# Designing a nanobody against a GCN5-related N-acetyltransferase

The target, a GCN5-related N-acetyltransferase from Clostridiaceae: MNDIQFRSVKLEDLHRLKNIYTYYIENSTATFHINKISDDEMKKILFSEDNLYESFVIMDGNKIIGYVLLAPYSKREAFRISAEVTIYLDNNVTSKGIGYIALEFIEEVARKKGIRTLLSLICGENYKSVKLFEKAGFYKCAHMKNVGKKFDRILDLLIYEKELL

The starting nanobody, numbered sequentially along its chain: QVQLQESGGGLVQAGGSLRLSCAASGTDVGLNPNGWYRQAPGKERELVAGIDRYGDERYADSVKGRFTISRDNAKNTVYLQMNSLKPEDTAVYYCAVLDLSPTSYDIWRVYWGQGTQVTVSS

Predicted starting complex, target first:
């Protein structure tokens, strides 16, 4: 864990990142996707034609160990001062240290792009993500109860927010 | 070319204090996110305290109220003041800088120091 780097996602990263994300689709409530997604759906997640939003791979040396991205909060133009932050690490990588550094990185990217507010949508039972985002200075701004269902289980959605200076 | 050199570690009794320093060259601690991490034997490296260019400080729950991060931009140095030390604070402490230099726009790298040992005895 001594050679952590960030770079923009390239098309050649697609299958590796889809594999990372698919693990969480199938094995967790860290995403509300239930079924495996197509290559085209993953491309839409990773690549935006709007350069306000951008995706980055997290590298350890030459090995991709995760990704972090900024996505639209909403398609309406008034929300272009906000972005949703998403981070996923390979399931074999510990989240301590790396998740926090990735959040520090994406926050500075967002500031340089003129984004004023970051949002993170977190499943209510995902206490690891809650702790990570709170450590990075996000606060809970919404709790939507009983709005999702996965693995035959009713799920809450939490929304965490950080206003950037 | 980036170098981070930690100092100030050592052996201290529980309840004591230590001040760690991280002297940086090749990167600017006033313009880049930076902070302190620790790793105890057999455990994963974890964040202890971080500071960004706006002066926003972050702390692990286990050290809040006892540890304080600070920096001296003129000396390009980051400090960790550790008070009320406990045996569970025993670890190698590393400083890290996420360098967001404009000349490195396509690749952004995290730099680590070599670490300084802190041992807190009962």
């Amino acid at each position: 864990m001594n050679d952590i780097q960030f770079r923009s996602v390239k098309l050649e990263d697609l299958h590796r990142l889809k594999n990372i994300y698919t693990y969480y689709i199938e094995n967790s409530t860290a995403t509300f996707h239930i079924n495996k997604i197509s290559d085209d759906e993953m491309k839409k997640i990773l690549f935006s034609e709007d350069n306000l939003y951008e995706s980055f791979v997290i590298m350890d040396g030459n090995k991709i160990i995760g990704y972090v991205l900024l996505a639209p909060y909403s398609k309406r133009e008034a929300f272009r001062i906000s972005a949703e932050v998403t981070i996923y690490l390979d399931n074999n990588v510990t989240s301590k240290g790396i998740g926090y550094i990735a959040l520090e990185f994406i926050e500075e990217v967002a500031r340089k792009k003129g984004i004023r507010t970051l949002l993170s949508l977190i499943c209510g039972e995902n206490y690891k993500s809650v702790k990570l985002f709170e450590k990075a200075g996000f606060y809970k701004c919404a709790h939507m109860k009983n709005v999702g269902k996965k693995f035959d289980r009713i799920l809450d959605l939490l929304i965490y927010e950080k206003e950037l200076l | 070319q980036v170098q981070l050199q930690e100092s100030g570690g050592g052996l201290v009794q529980a309840g004591g204090s230590l001040r760690l320093s991280c002297a940086a060259s090749g990167t600017d601690v006033g313009l880049n996110p930076n902070g302190w991490y620790r790793q105890a034997p057999g455990k994963e490296r974890e964040l202890v305290a971080g500071i960004d260019r706006y002066g926003d400080e972050r702390y692990a729950d286990s050290v809040k109220g006892r540890f304080t991060i600070s920096r001296d931009n003129a000396k390009n140095t980051v400090y960790l003041q550790m008070n009320s030390l406990k045996p569970e604070d025993t670890a190698v402490y590393y400083c890290a800088v996420l360098d967001l230099s404009p000349t490195s726009y396509d690749i952004w790298r995290v730099y680590w120091g070599q670490g300084t040992q802190v041992t807190v005895s009962s």

All structures and binding effects here are computational predictions, and none was measured in an experiment.

Round 1. The CDR2 substitutions D56H and R58H left the ranking about the same, so the starting design remained the parent. Position 56 made no steady contact either way. R58 had rested against the target's Y100, A136 and G137, hydrogen-bonding to the A136 backbone. Histidine kept the Y100 contact and bonded to the neighbouring K135 backbone instead, perhaps an even trade.

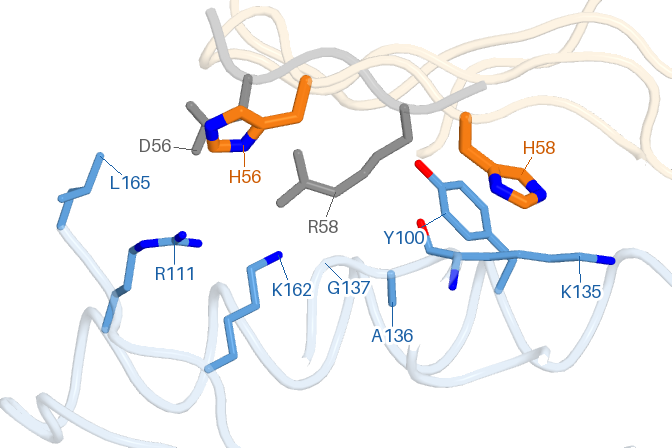
R58H and D56H near target Y100, K135, A136 and G137, with old side chains gray, new ones orange and target residues blue. Here and below, any dashes link polar atoms that lie close in one sampled model; the discussion ignores those that don't recur across predictions.

Round 2. L100Y, in CDR3, ranked lower and was dropped. Leucine had packed against the target's E108, whereas tyrosine hydrogen-bonded to its K112. The binder's L98 also lost contact with target E104. The new bond apparently did not repay the lost packing.

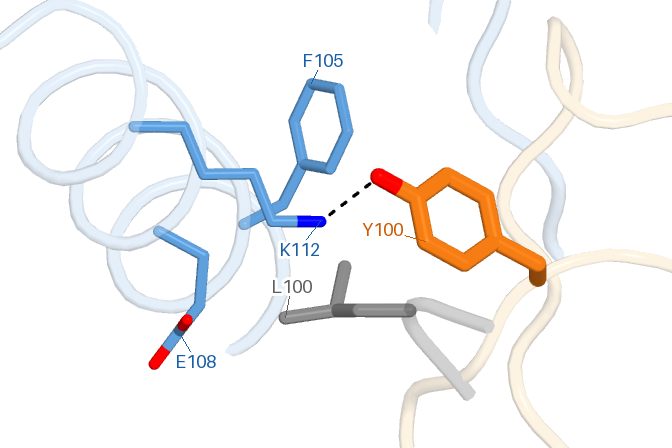
The binder's L100Y with target F105, E108 and K112.

Round 3. With P33S in CDR1, the modelled interaction got stronger, and this variant became the parent. Proline had simply leaned on the target's E104. Serine offered that carboxylate a hydrogen bond, which proline cannot donate, and the binder's Y54 gained one to target E108. Hydroxyl groups seem well suited to this acidic stretch of helix.

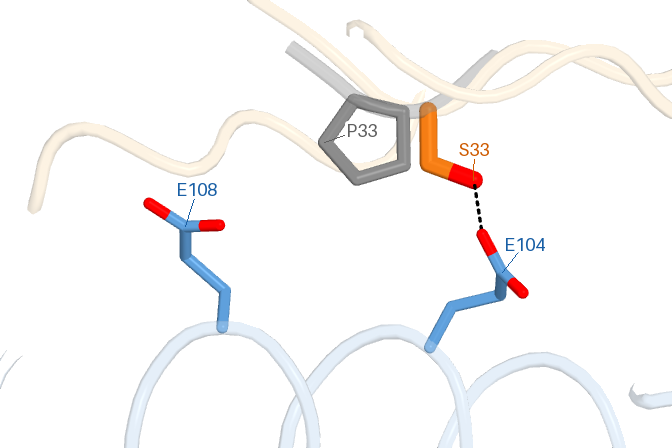
P33S beside target E104 and E108.

Round 4. D106G and R109Y, both in CDR3, were together superior by the score and were carried forward. Position 106 only grazed the target around F6 and R7, before and after. Tyrosine at 109 kept arginine's packing on target Q5 but gave up its salt bridge to D3. These contacts do not explain the gain, and neither substitution can be credited alone.

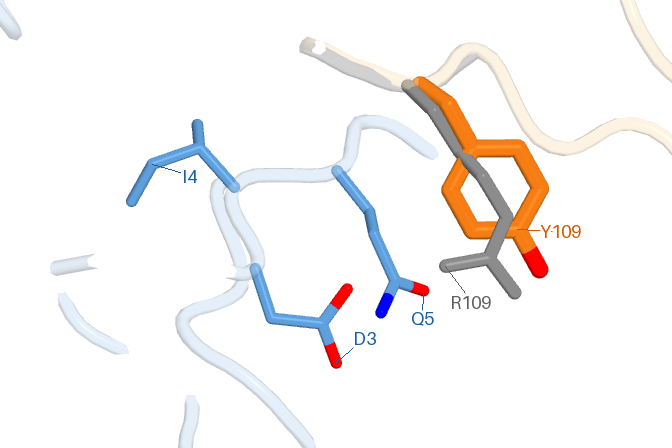
R109Y alongside target D3, I4 and Q5.

Round 5. Combining D52L in CDR2 with L98F in CDR3 was predicted to be severely damaging, and the parent stayed. The variant could not be placed on the target with confidence. D52 had sat near the target's like-charged E104 and E107, so removing its charge might have seemed helpful. L98, however, had nestled among target F6, I101, E104 and F105, where a ring may not fit. Either change could be responsible.

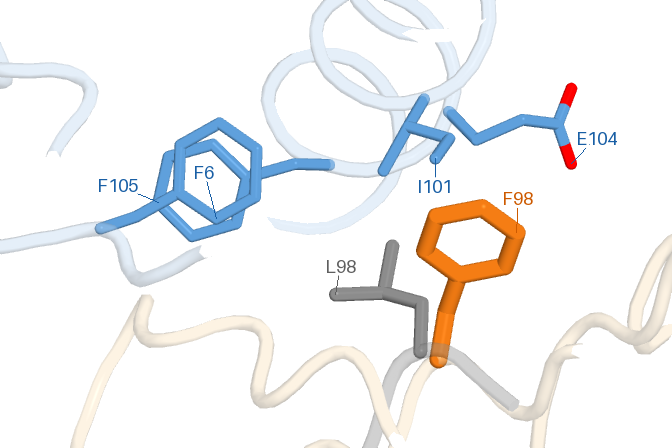
L98F laid onto the parent's pose, with target F6, I101, E104 and F105.

Round 6. S101Q, in CDR3, made essentially no difference to the ranking and was not kept. Neither serine nor glutamine touched the target consistently, which probably explains the indifference.

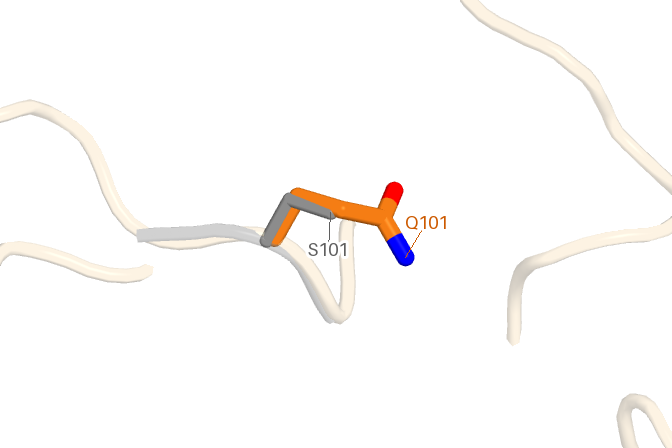
The binder's S101Q, with no target residue close enough to be drawn.

Round 7. L98Y ranked far lower and was discarded. Again no reliable binding pose emerged, this time from a single substitution. Together with round 5, this suggests that the largely hydrophobic site around the target's F6, I101 and F105 accommodates leucine but not a larger, rigid aromatic ring.

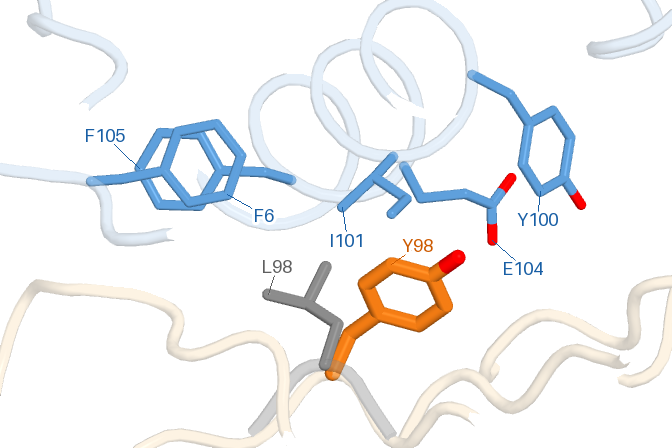
L98Y laid onto the parent's pose, with target F6, Y100, I101, E104 and F105.

Round 8. N34S in CDR1 and V110A in CDR3 gave a variant predicted to bind more tightly, which became the parent. Position 34 had no lasting target contact in either form. Alanine at 110 lost valine's packing on the target's I4 and I101 but kept the backbone-to-backbone hydrogen bond with I4. Next door, the binder's Y111 came to rest on target D3, and W112 formed a backbone hydrogen bond with that residue. A smaller side chain may let this segment settle better, though N34S could also have contributed.

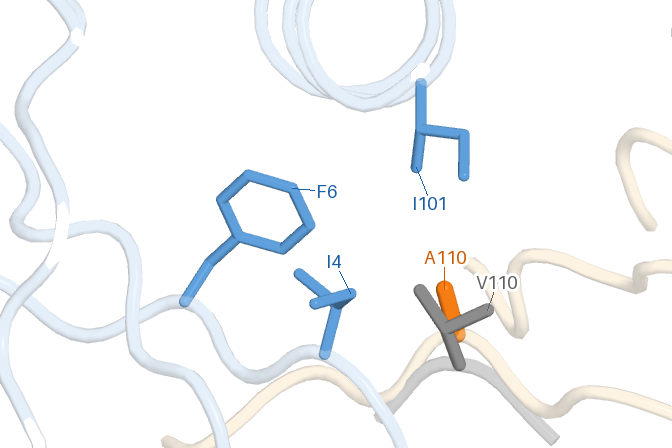
V110A with target I4, F6 and I101.

Round 9. The CDR2 pair G50L and R58E was far inferior by the score and was set aside. Leucine pressed against the target's Y100 and E104, where glycine had only brushed Y100. Glutamate at 58 lost arginine's packing and its hydrogen bond to the target's A136 backbone. Although the swap removed a positive charge near target K162, a carboxylate cannot donate a bond to a backbone carbonyl. That loss, crowding at 50, or both could account for the drop.

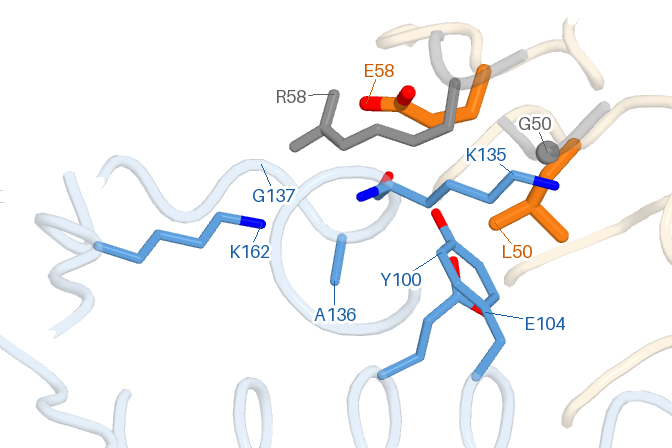
R58E and G50L with target Y100, E104, K135, A136, G137 and K162.

Round 10. W108Y and Y109R in CDR3 made the modelled interaction weaker, leaving the parent in place. Tyrosine at 108 preserved the backbone bond to the target's F6 and the packing on F6 and F105, but it no longer reached F56 as tryptophan had. Arginine at 109 still lay against target Q5, without recovering its earlier salt bridge. The smaller ring is a plausible cause, but this pair also reversed part of round 4.

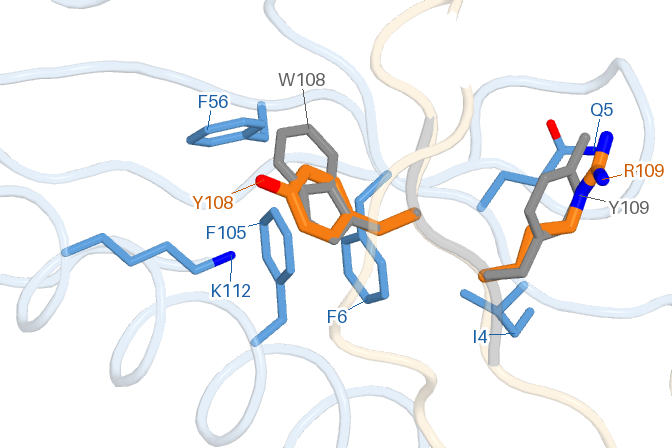
W108Y and Y109R with target I4, Q5, F6, F56 and F105.

Round 11. R58N was predicted to be tolerated, ranking about level with the parent, and was not adopted. Asparagine stayed against the target's Y100, K135 and A136, replacing the bond to the A136 backbone with one to Y100. As in round 1, a shorter polar residue that found its own hydrogen bond seemed able to stand in for arginine.

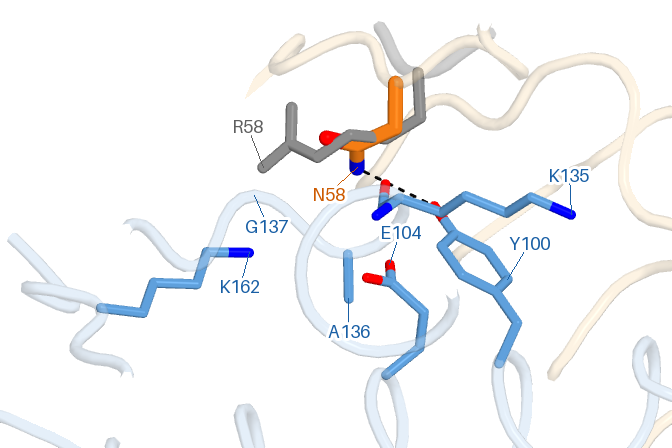
R58N among target Y100, K135, A136 and G137.

Round 12. The A110I variant was predicted to bind much more weakly and was rejected. Isoleucine kept the backbone bond to the target's I4 and restored the packing on I4 and I101 that valine once made. Yet the binder's Y111 and W112 lost their hold on target D3. This single substitution supports the reading of round 8: bulk at 110 adds local contact but appears to displace its neighbours.

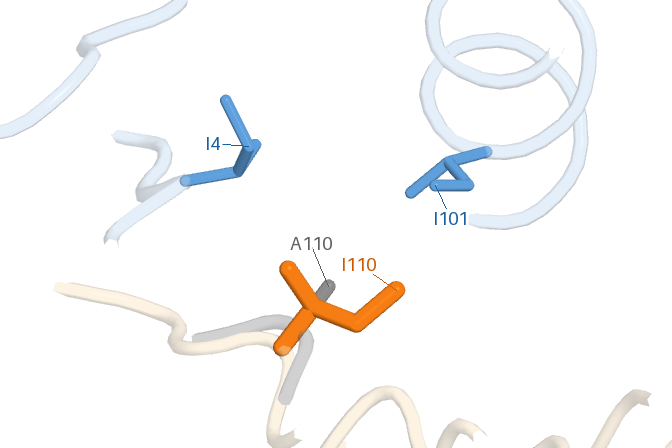
A110I with target I4 and I101.

Round 13. R58F with A110Y ranked far below the parent, and neither was kept. Phenylalanine lay on the target's Y100 and K135, but its ring could not replace arginine's hydrogen bond. Tyrosine at 110 packed on target I4 and I101, much as isoleucine had, while the binder's S33 lost its bond to target E104. Bulk at 110 might be enough to explain the result, so the effect of R58F remains uncertain.

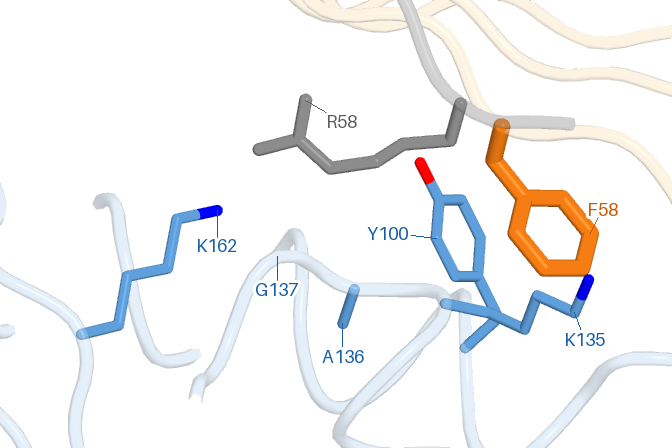
R58F with target Y100, K135, A136, G137 and K162.

Round 14. For L100H, the prediction was heavy damage, and the parent was retained. Leucine had lain against the target's E108, but the histidine variant gave no trustworthy pose from which to read new contacts. Since tyrosine also ranked lower here, the position may prefer an aliphatic side chain to a polar ring.

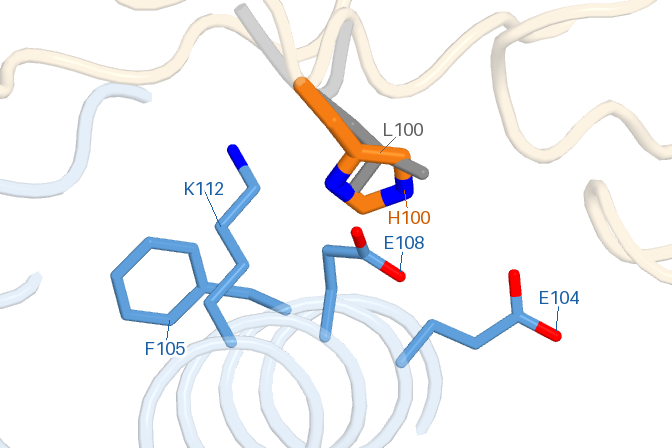
The binder's L100H with target E104, F105, E108 and K112.

Round 15. A110Y and Y111H in CDR3 made the modelled interaction much weaker and were not carried forward. Tyrosine at 110 again added packing on the target's I4 and I101, and histidine at 111 added a hydrogen bond to the D3 it already touched as tyrosine. Farther away, the binder's S33 and Y54 lost their bonds to target E104 and E108. The S33 bond vanished in both A110Y variants, suggesting that the large ring shifts the nanobody on the helix.

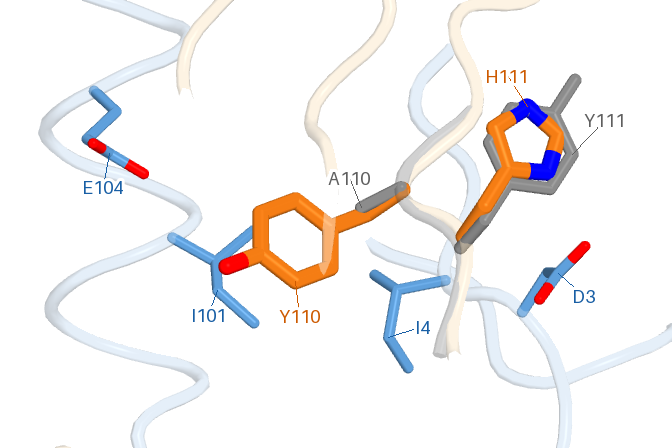
A110Y and Y111H with target D3, I4, I101 and E104.

Round 16. G50S in CDR2 and G106K in CDR3 were about neutral by the score, so the parent stood. Serine packed against the target's Y100 and hydrogen-bonded to it, but the binder's R58 lost its bond to the target's A136 backbone, possibly cancelling the benefit. Lysine at 106, like glycine, only skimmed target F6 and R7.

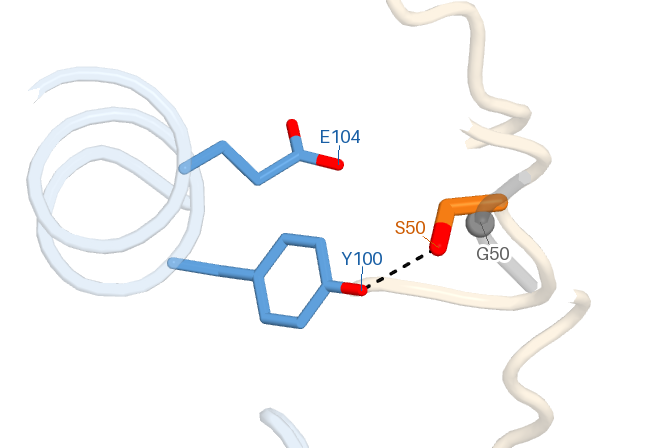
G50S beside target Y100 and E104.

The best design overall came from round 8 and carried P33S, N34S, D106G, R109Y and V110A. It ranked far higher than the starting nanobody, with a confidently predicted interface.

Its sequence: QVQLQESGGGLVQAGGSLRLSCAASGTDVGLNSSGWYRQAPGKERELVAGIDRYGDERYADSVKGRFTISRDNAKNTVYLQMNSLKPEDTAVYYCAVLDLSPTSYGIWYAYWGQGTQVTVSS

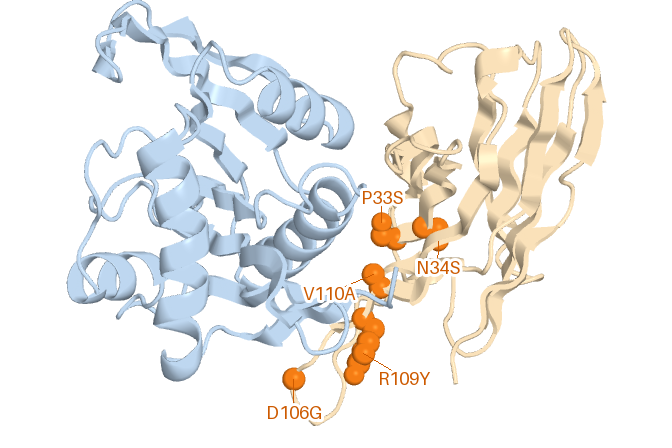
The final complex, with the target pale blue, the binder pale orange and side chains that differ from the start as orange spheres.

What does this target want from a binder? The predictions favor a CDR3 that pairs with the target's first strand, through backbone bonds from binder positions 108 and 110 to target F6 and I4. They favor leucine at 98, against target F6, I101 and F105, and probably tryptophan at 108, which also reaches F56. Position 110 did best as alanine, with Y111 and W112 lying against target D3.

Along the target's acidic helix, the predictions favor hydrogen-bond donors: the binder's S33 for E104 and Y54 for E108, with R53 supplying a salt bridge and L100 packing beside it. Binder position 58 appears to suit a polar donor such as arginine, asparagine or histidine. The framework residues Y37 and L47 cover target I101 and Y100, though they were never varied.

The changes to avoid, by these predictions, are aromatic rings at binder position 98, polar rings at 100 and bulk at 110. Leucine at 50 and glutamate or phenylalanine at 58 are suspect, but were only tried alongside other substitutions. Above all, an added contact is best judged by what it displaces elsewhere in the interface.